# An antibody Fv against a secretion sorting domain

A lysine stands on a strand of our target, a positive charge beside a patch of leucine, isoleucine and valine. The target is the secretion system C-terminal sorting domain-containing protein of Flavipsychrobacter stenotrophus, or possibly one domain of it, and our binder is an antibody Fv. Nothing here is measured: structures and outcomes alike are computed.

Target sequence: MNDVTIIPNPAHNIISVQVTNSNTNGTVELINTIGQLVGKQAISSGTTSMDISALPTGLYIAVVHVNGAMVVKKVQKL

Starting design: VH: DVQLKQSGPGLVQPSQSLSITCTVSGFSLTDSLIHWVRQSPGKGLEWLGVISSDGKADYNAAFISRLTISKDNSKSQVFFKMNSLQANDTGIYYCGRLDQDSDSYYWGQGTSVTVSS VL: DIQMTQTTSSLSASLGDRVTISCRASQDIYKLLNWYQQKPDGTVKLLIYYASSLQSGVPSRFSGSGSGTDYSLTISNLEQEDIATYFCQQDFLMPYTFGGGTKLEIK

A model of the two together, with the target as the first chain:
């Protein structure tokens, strides 16, 4: 898996999922702190924006599937 | 520079309450989470809870009936209160900024708590 | 709750040695694993986050590895200041649980 960056973090309403050294499609899933899926979106190469404005304030786990690999990042919603 | 400084009593009678104040500097409580962790001889390190930027707290289920975490953003203070202490609650209690993807992970100095019989 | 197991509770090594400390999770934690150092005076310092990312200011002789349920901390070229207890912690799902610790001594 190549680098995955999620910005901004912390975020208010929108996060950008950036995948480097990748030209493949993937997905990002957001999971809350008790393991429930609260968001899912397809990723194309480069940068994908994900609207999180409806999510409660708190901590989330972004699970990114790309290039046959899984990368997990913590995201704080303000 | 980021600091978390803790105050509170070191010796507590059984069944009484523990109160610790964590005073922070070098960052804002309005965009940070503050975690509480303790270390005891019998149970090692235990995560106790967290207070989020908006003031809502989440607790380890084992402590939820007797633990309250609150804060005052204008004073840069987080308040930890645990009721009904028993001998097995003896340990060192820490506040910390521990769950960010940043170089700013910091613990307070710890508050040593002894629950005497 | 996710249990974190460090089966080695204490470890003795010589200065200059390479040591490896293991940590096992009761389920996949997707590399959301931290390593902490607790010095004898009680101070606690984050060393490694996301299984293998070195915290700023931590010497490069510390490294982390692993995935799934099996993780390790490696200290190369052991120094006197590395006398400490080392803890792993998962921060995937609440409650964020810790391993029991591995006490490192220099003989």
């Amino acid at each position: 898996m190549n680098d995955v960056t999620i910005i901004p973090n912390p975020a208010h309403n929108i996060i950008s999922v950036q995948v480097t050294n990748s030209n493949t499609n993937g997905t990002v899933e957001l999971i809350n702190t008790i393991g429930q899926l609260v968001g899912k979106q397809a990723i194309s190469s480069g940068t994908t924006s994900m609207d999180i404005s409806a999510l409660p304030t708190g901590l989330y786990i972004a699970v990114v599937h790309v290039n046959g690999a899984m990368v997990v990042k913590k995201v704080q919603k303000l | 520079d980021v600091q978390l400084k803790q105050s509170g009593p070191g010796l507590v009678q059984p069944s009484q309450s523990l109160s610790i104040t964590c005073t922070v500097s070098g960052f804002s409580l309005t965009d940070s989470l503050i975690h509480w962790v303790r270390q005891s001889p019998g149970k090692g390190l235990e995560w106790l809870g967290v207070i989020s930027s908006d003031g809502k707290a989440d607790y380890n289920a084992a402590f939820i009936s007797r633990l309250t975490i609150s804060k005052d953003n204008s004073k840069s203070q987080v308040f930890f209160k645990m009721n009904s202490l028993q001998a097995n609650d003896t340990g060192i209690y820490y506040c910390g900024r521990l769950d960010q993807d940043s170089d700013s992970y910091y613990w307070g100095q710890g508050t040593s708590v002894t629950v005497s019989s | 709750d996710i249990q974190m197991t460090q089966t080695t509770s204490s470890l003795s090594a010589s200065l200059g040695d390479r040591v490896t400390i293991s940590c096992r999770a009761s389920q996949d934690i997707y590399k959301l694993l931290n390593w902490y150092q607790q010095k004898p005076d009680g101070t606690v310092k984050l060393l490694i986050y996301y299984a293998s990312s070195l915290q700023s200011g931590v010497p490069s002789r510390f490294s982390g590895s692993g995935s799934g349920t099996d993780y390790s901390l490696t200290i190369s070229n052991l120094e006197q200041e590395d006398i400490a207890t080392y803890f792993c912690q998962q921060d995937f799902l609440m409650p964020y649980t810790f391993g029991g610790g591995t006490k490192l001594e220099i003989k």

Binder residues carry H: for the heavy chain or L: for the light chain, and target residues have no prefix. Numbering is sequential along each chain and follows no antibody scheme.

At the start, that lysine, K74, forms a salt bridge with L:D91. Nearby, L:Y30, L:L32 and L:F92 together cover I61, M70 and V72, while L:L93 and L:M94 meet the loop bearing T33 and I34. The heavy chain reaches Q76 through H:D31 and H:L33, and T57 through H:D54. Each mutant is built on, and compared with, the best design so far: the incumbent.

## The light chain at V72 and L59

Would L:Y50G with L:Y96F be a step backward for this binder?

Result: Yes, predicted binding worsens, and the starting design stays. Phenylalanine at L:96 settles against T33 and L59, which the tyrosine only grazes. However, glycine at L:50 gives up a light touch on V72, and the backbone hydrogen bond from H:D31 to Q76 disappears. The new nonpolar contact may be too little compensation, though we cannot separate the two mutations.

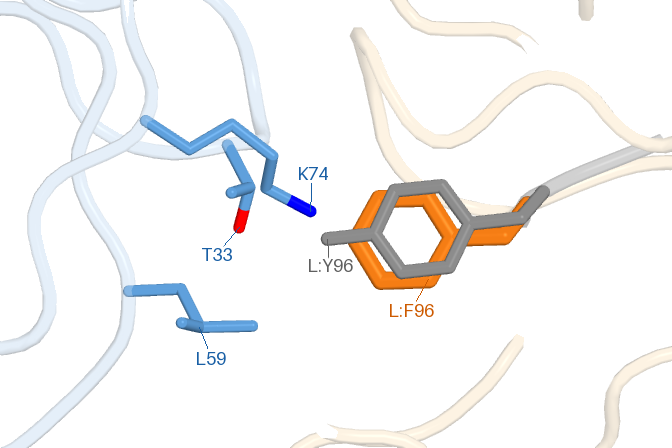
L:Y96F, with the old side chain in gray, the new one in orange, and target residues T33, L59 and K74 in blue. These views use one predicted model apiece and draw its polar contacts as dashes; the discussion ignores those that don't recur across predictions.

## CDR-H2 and the stretch around T57

H:S53N: keep or toss, as far as binding goes?

Result: Either, since computed binding is about the same; the serine stays. It skims T57, Q76 and L78, whereas the longer asparagine rests against L78. A polar amide offers a leucine little, which may be why the closer contact goes unrewarded.

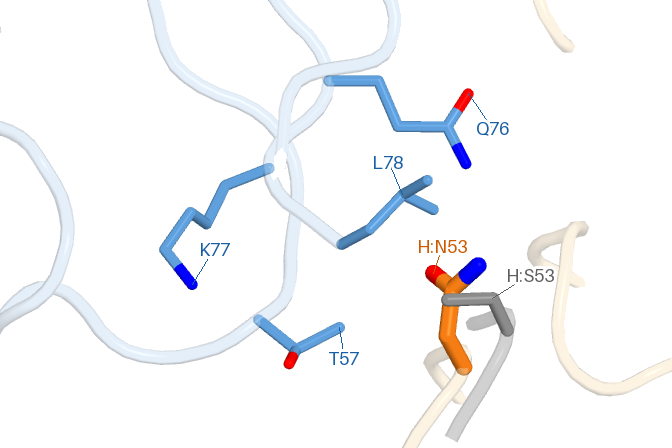
H:S53N beside target residues T57, Q76, K77 and L78.

Can you tell me whether H:S52L with H:D54S is predicted to improve on the incumbent?

Result: Yes, a large predicted improvement, and both mutations carry forward. Serine at H:52 has no lasting partner, but leucine lies against G58 and L59. At H:54, the aspartate's contact with T57 gives way to a serine that only brushes the target.

The neighbours adjust too: H:S53 now hydrogen-bonds to Q76 through backbone and side chain, and H:K56 leans on T57. Meanwhile, H:D31 loses its bond to Q76, and L:L32 leaves I61 and K74. Burying leucine against a nonpolar surface plausibly helps, but the credit belongs to the pair.

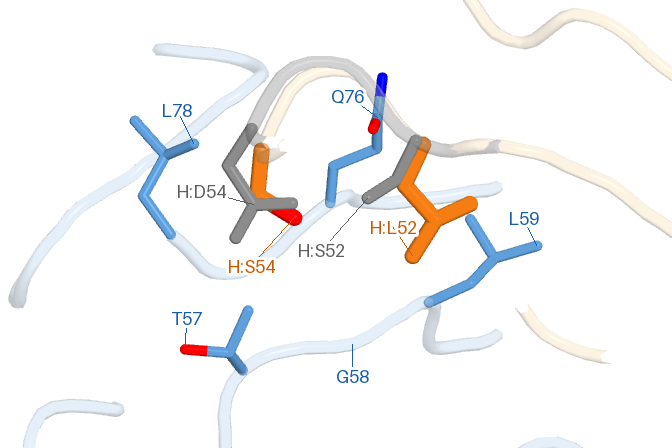
H:S52L and H:D54S near target residues T57, G58, L59, Q76 and L78, with the old binder overlaid on the new pose.

Would H:S54D with L:Y50F tighten or loosen the grip on the target?

Result: Loosen it, by prediction, so neither is kept. The restored aspartate lies against L78, an unpromising partner for a charge. Phenylalanine at L:50 still meets V72 but lacks the hydroxyl with which the incumbent's tyrosine bonds to the M70 backbone. H:L52 also slips off L59 and H:L33 off Q76, although H:K56 trades its packing on T57 for a hydrogen bond and L:L32 regains I61. Either mutation could be responsible.

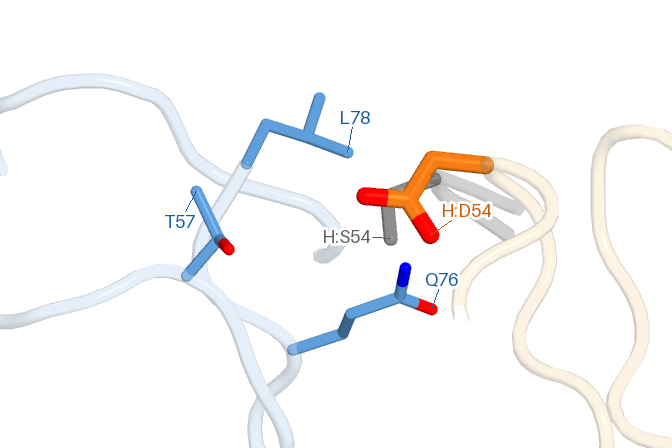
H:S54D with target residues T57, Q76 and L78.

## The strand from M70 to K74 and its surroundings

Would L:L32K with L:Y50E set this binder back?

Result: Yes, modelled binding is weaker, and the incumbent stands. Lysine at L:32 preserves the contact with V72, and L:F92 picks up I31. Glutamate at L:50, however, keeps neither the tyrosine's contact with V72 nor its bond to the M70 backbone. This nonpolar stretch may be a poor home for the new charges.

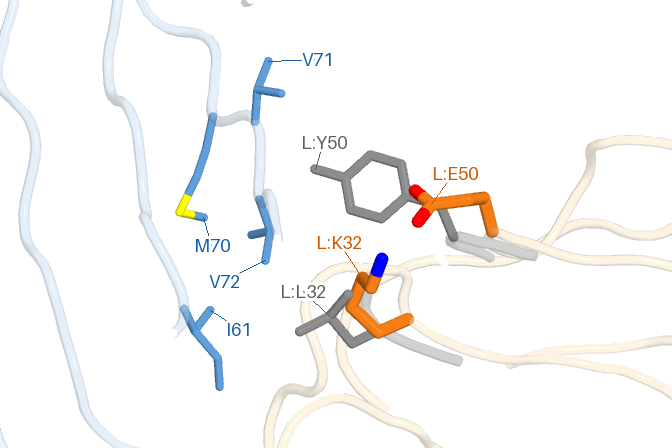
L:L32K and L:Y50E facing target residues I61, M70, V71 and V72.

H:S32D with L:Y96P: do we keep or toss?

Result: Toss; predicted binding is far worse. H:32 only grazes Q76 as either residue. Proline at L:96 removes the hydrogen bond that the incumbent's tyrosine makes to K74. The pose also shifts, taking L:F92 off I61 and L:L93 off I34 and G35. Proline restricts the backbone and may reshape CDR-L3, though the aspartate could contribute.

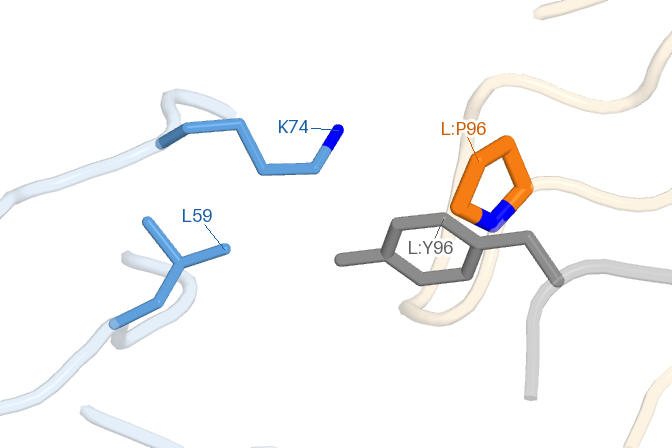
L:Y96P near target residues L59 and K74.

Would you expect L:Y30R to be an improvement on the incumbent?

Result: Yes, computed binding improves, and the arginine carries forward. Both side chains lie against M70, and the contact gained is elsewhere, with L:D91 packing against K74. Arginine's long stem can cover a methionine while its charged tip stays in water. That may suit this spot, but the contacts only partly explain the gain.

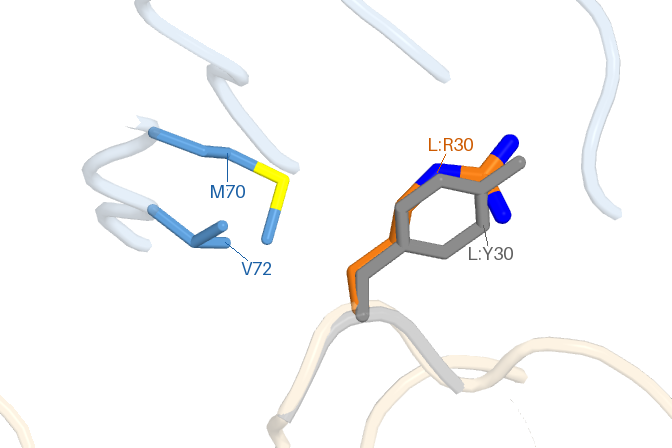
L:Y30R beside target residues M70 and V72.

Would L:R30F with L:L93F make the grip tighter or looser?

Result: Much looser in the prediction, and both are dropped. Phenylalanine at L:30 merely skims M70 and V72, where arginine sits steadily on M70. At L:93, the ring keeps the leucine's contact with I34 but loses G35. Although L:L32 regains I61, the bond from L:Y96 to K74 goes. Rigid rings may fit these surfaces less well than the side chains they replace.

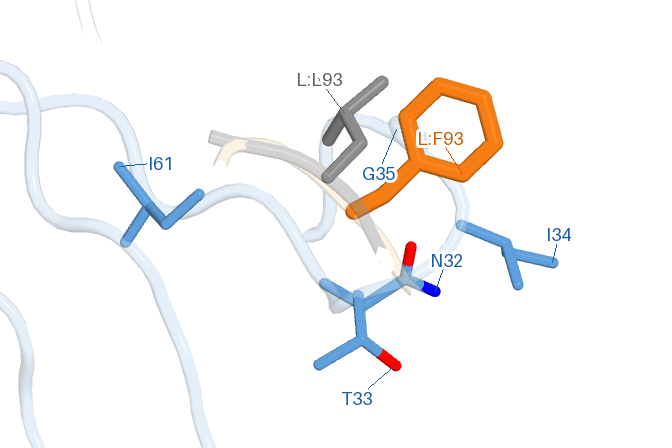
L:L93F among target residues N32, T33, I34, G35 and I61.

Would H:K56L with L:Y50W be a step backward?

Result: Yes, predicted binding falls sharply, so the incumbent holds. Leucine at H:56 meets T57 as the lysine does. Tryptophan at L:50 rests on K73 and gives up the tyrosine's hydrogen bond, which in this incumbent goes to the V72 backbone. Again L:L32 gains I61 while L:Y96 loses K74. The contacts cast more suspicion on the bulky tryptophan, without isolating it.

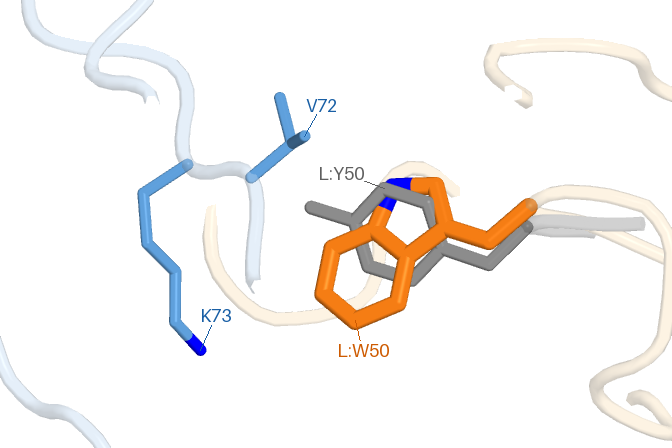
L:Y50W with target residues V72 and K73.

## CDR-H3 near K74 and Q76

H:L98E with H:Q100N: keep or toss?

Result: Keep; modelled binding improves, and this mutant becomes the incumbent. Leucine at H:98 has no regular partner on the target, whereas glutamate forms a salt bridge with K74, joining L:D91. Glutamine at H:100 only brushes the target, but the shorter asparagine touches P10 and hydrogen-bonds to Q76 and, through its backbone, to N9.

The bond from L:Y96 to K74 is lost here too, so that loss need not sink a design. Perhaps a carboxylate serves the lysine better than a hydroxyl does, though either mutation could supply the gain.

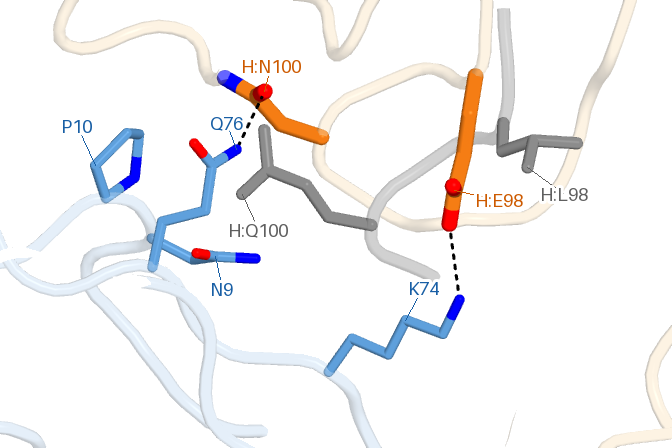
H:L98E and H:Q100N with target residues N9, P10, K74 and Q76.

## The patch at I61 and V72, and the target's loops

Can you say whether L:F92L is predicted to beat the incumbent?

Result: No, the two are predicted to be roughly equal, and phenylalanine stays. Leucine covers I61 as the ring does, while L:L93 loses G35. It seems I61 does not require an aromatic partner.

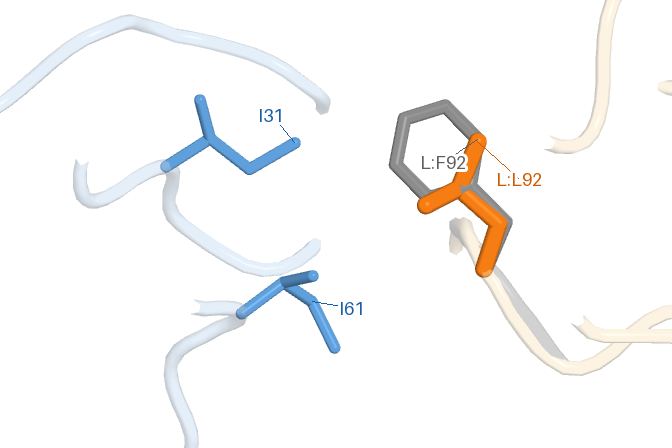
L:F92L near target residues I31 and I61.

Would L:L32T tighten or loosen the hold?

Result: Likely neither, as computed, and leucine remains. Threonine still reaches V72, presumably through its methyl group, and L:F92 gains I31. A smaller side chain appears sufficient here.

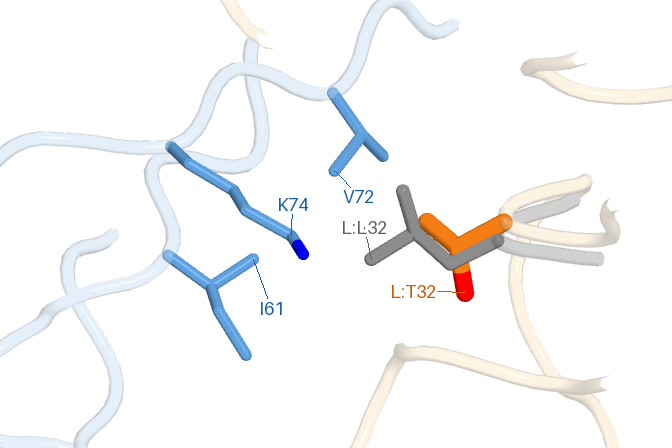
L:L32T facing target residues I61, V72 and K74.

Would H:N100R move this binder backward?

Result: No, the prediction is more like standing still, and asparagine is retained. Arginine keeps the backbone hydrogen bond to N9 but gives up P10 and the bond to Q76. Those contacts therefore look dispensable, which hints that the earlier gain rests on the backbone bond or on H:E98.

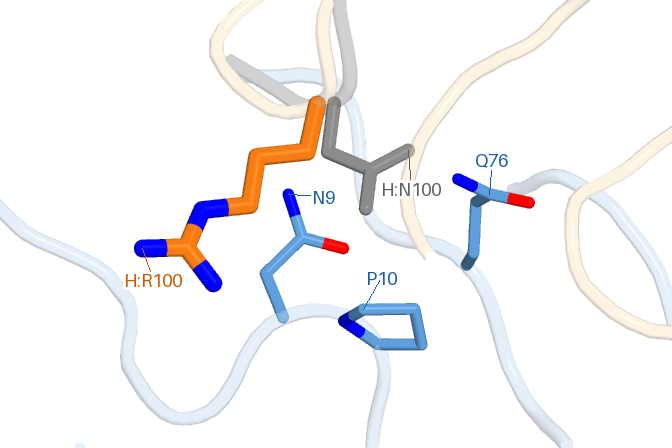
H:N100R beside target residues N9, P10 and Q76.

L:F92Y: keep or toss, binding-wise?

Result: Either; expected binding hardly changes, and we stay with phenylalanine. Both rings sit on I61, and the added hydroxyl finds no hydrogen-bond partner on the target.

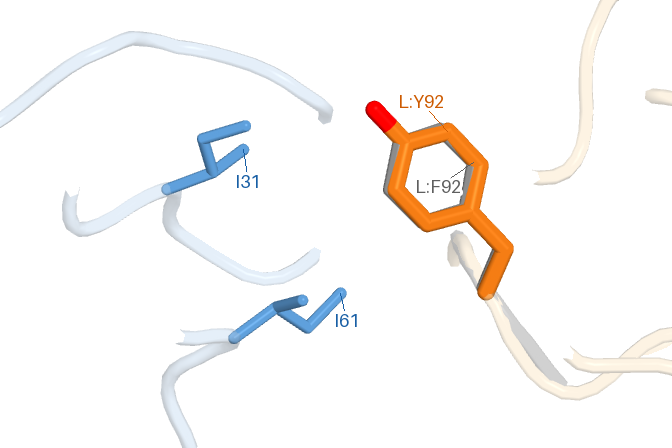
L:F92Y with target residues I31 and I61.

Would you say L:L93I improves on the incumbent?

Result: No, it is about level in predicted binding, so leucine stays. Both isomers cover I34 and G35, suggesting that this loop accepts either branching pattern. Elsewhere L:F92 gains I31, while L:D91 loses its packing and backbone hydrogen bond with K74, at no evident net cost.

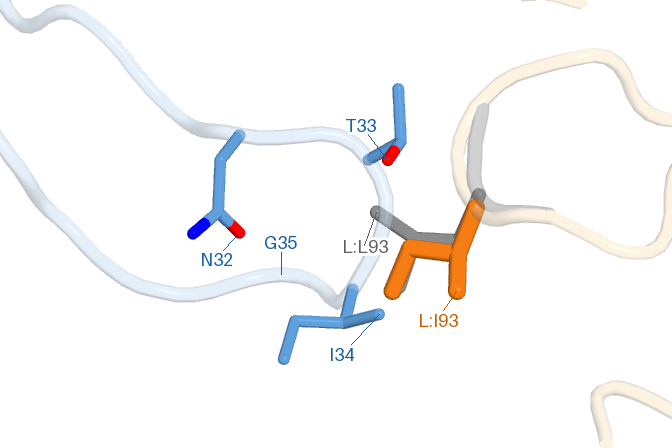
L:L93I against target residues N32, T33, I34 and G35.

## The whole interface

The best design carries H:S52L, H:D54S, H:L98E, H:Q100N and L:Y30R. It is predicted to bind far better than the start, and its interface is modelled with confidence.

Final design: VH: DVQLKQSGPGLVQPSQSLSITCTVSGFSLTDSLIHWVRQSPGKGLEWLGVILSSGKADYNAAFISRLTISKDNSKSQVFFKMNSLQANDTGIYYCGREDNDSDSYYWGQGTSVTVSS VL: DIQMTQTTSSLSASLGDRVTISCRASQDIRKLLNWYQQKPDGTVKLLIYYASSLQSGVPSRFSGSGSGTDYSLTISNLEQEDIATYFCQQDFLMPYTFGGGTKLEIK

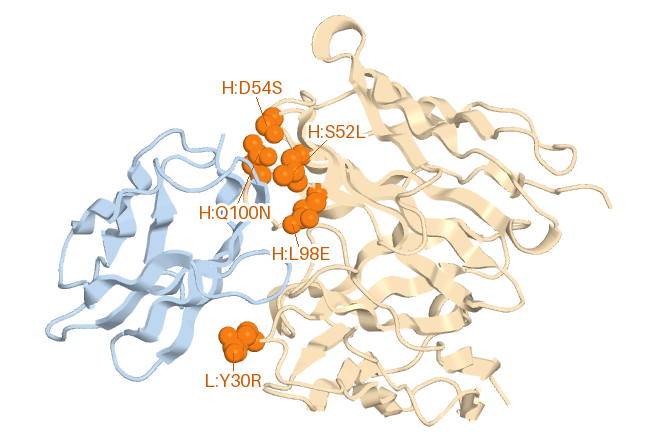
The final complex, with the target in pale blue, the binder in pale orange, and side chains that differ from the start as orange spheres.

So what does this target want from a binder? The predictions favor acidic partners for K74 at L:91 and H:98, and a leucine at H:52 over G58 and L59, paired with a small, neutral H:54. Around Q76, the favored design places H:L33 and the hydrogen-bonding H:S53, while H:100 can bond through its backbone to N9 as asparagine or arginine.

On the light chain, the predictions favor arginine over an aromatic ring at L:30, against M70, and a tyrosine at L:50 whose hydroxyl reaches the strand's backbone. L:M94 holds T33, though it is never varied. Other positions allow some choice: leucine or threonine at L:32, leucine, phenylalanine or tyrosine at L:92, and leucine or isoleucine at L:93.

The predictions argue against replacing L:Y50, and against proline at L:96, phenylalanine at L:30 or L:93, lysine at L:32 and aspartate at H:54. Each of these warnings comes from paired mutations, so the blame on any single residue remains an inference.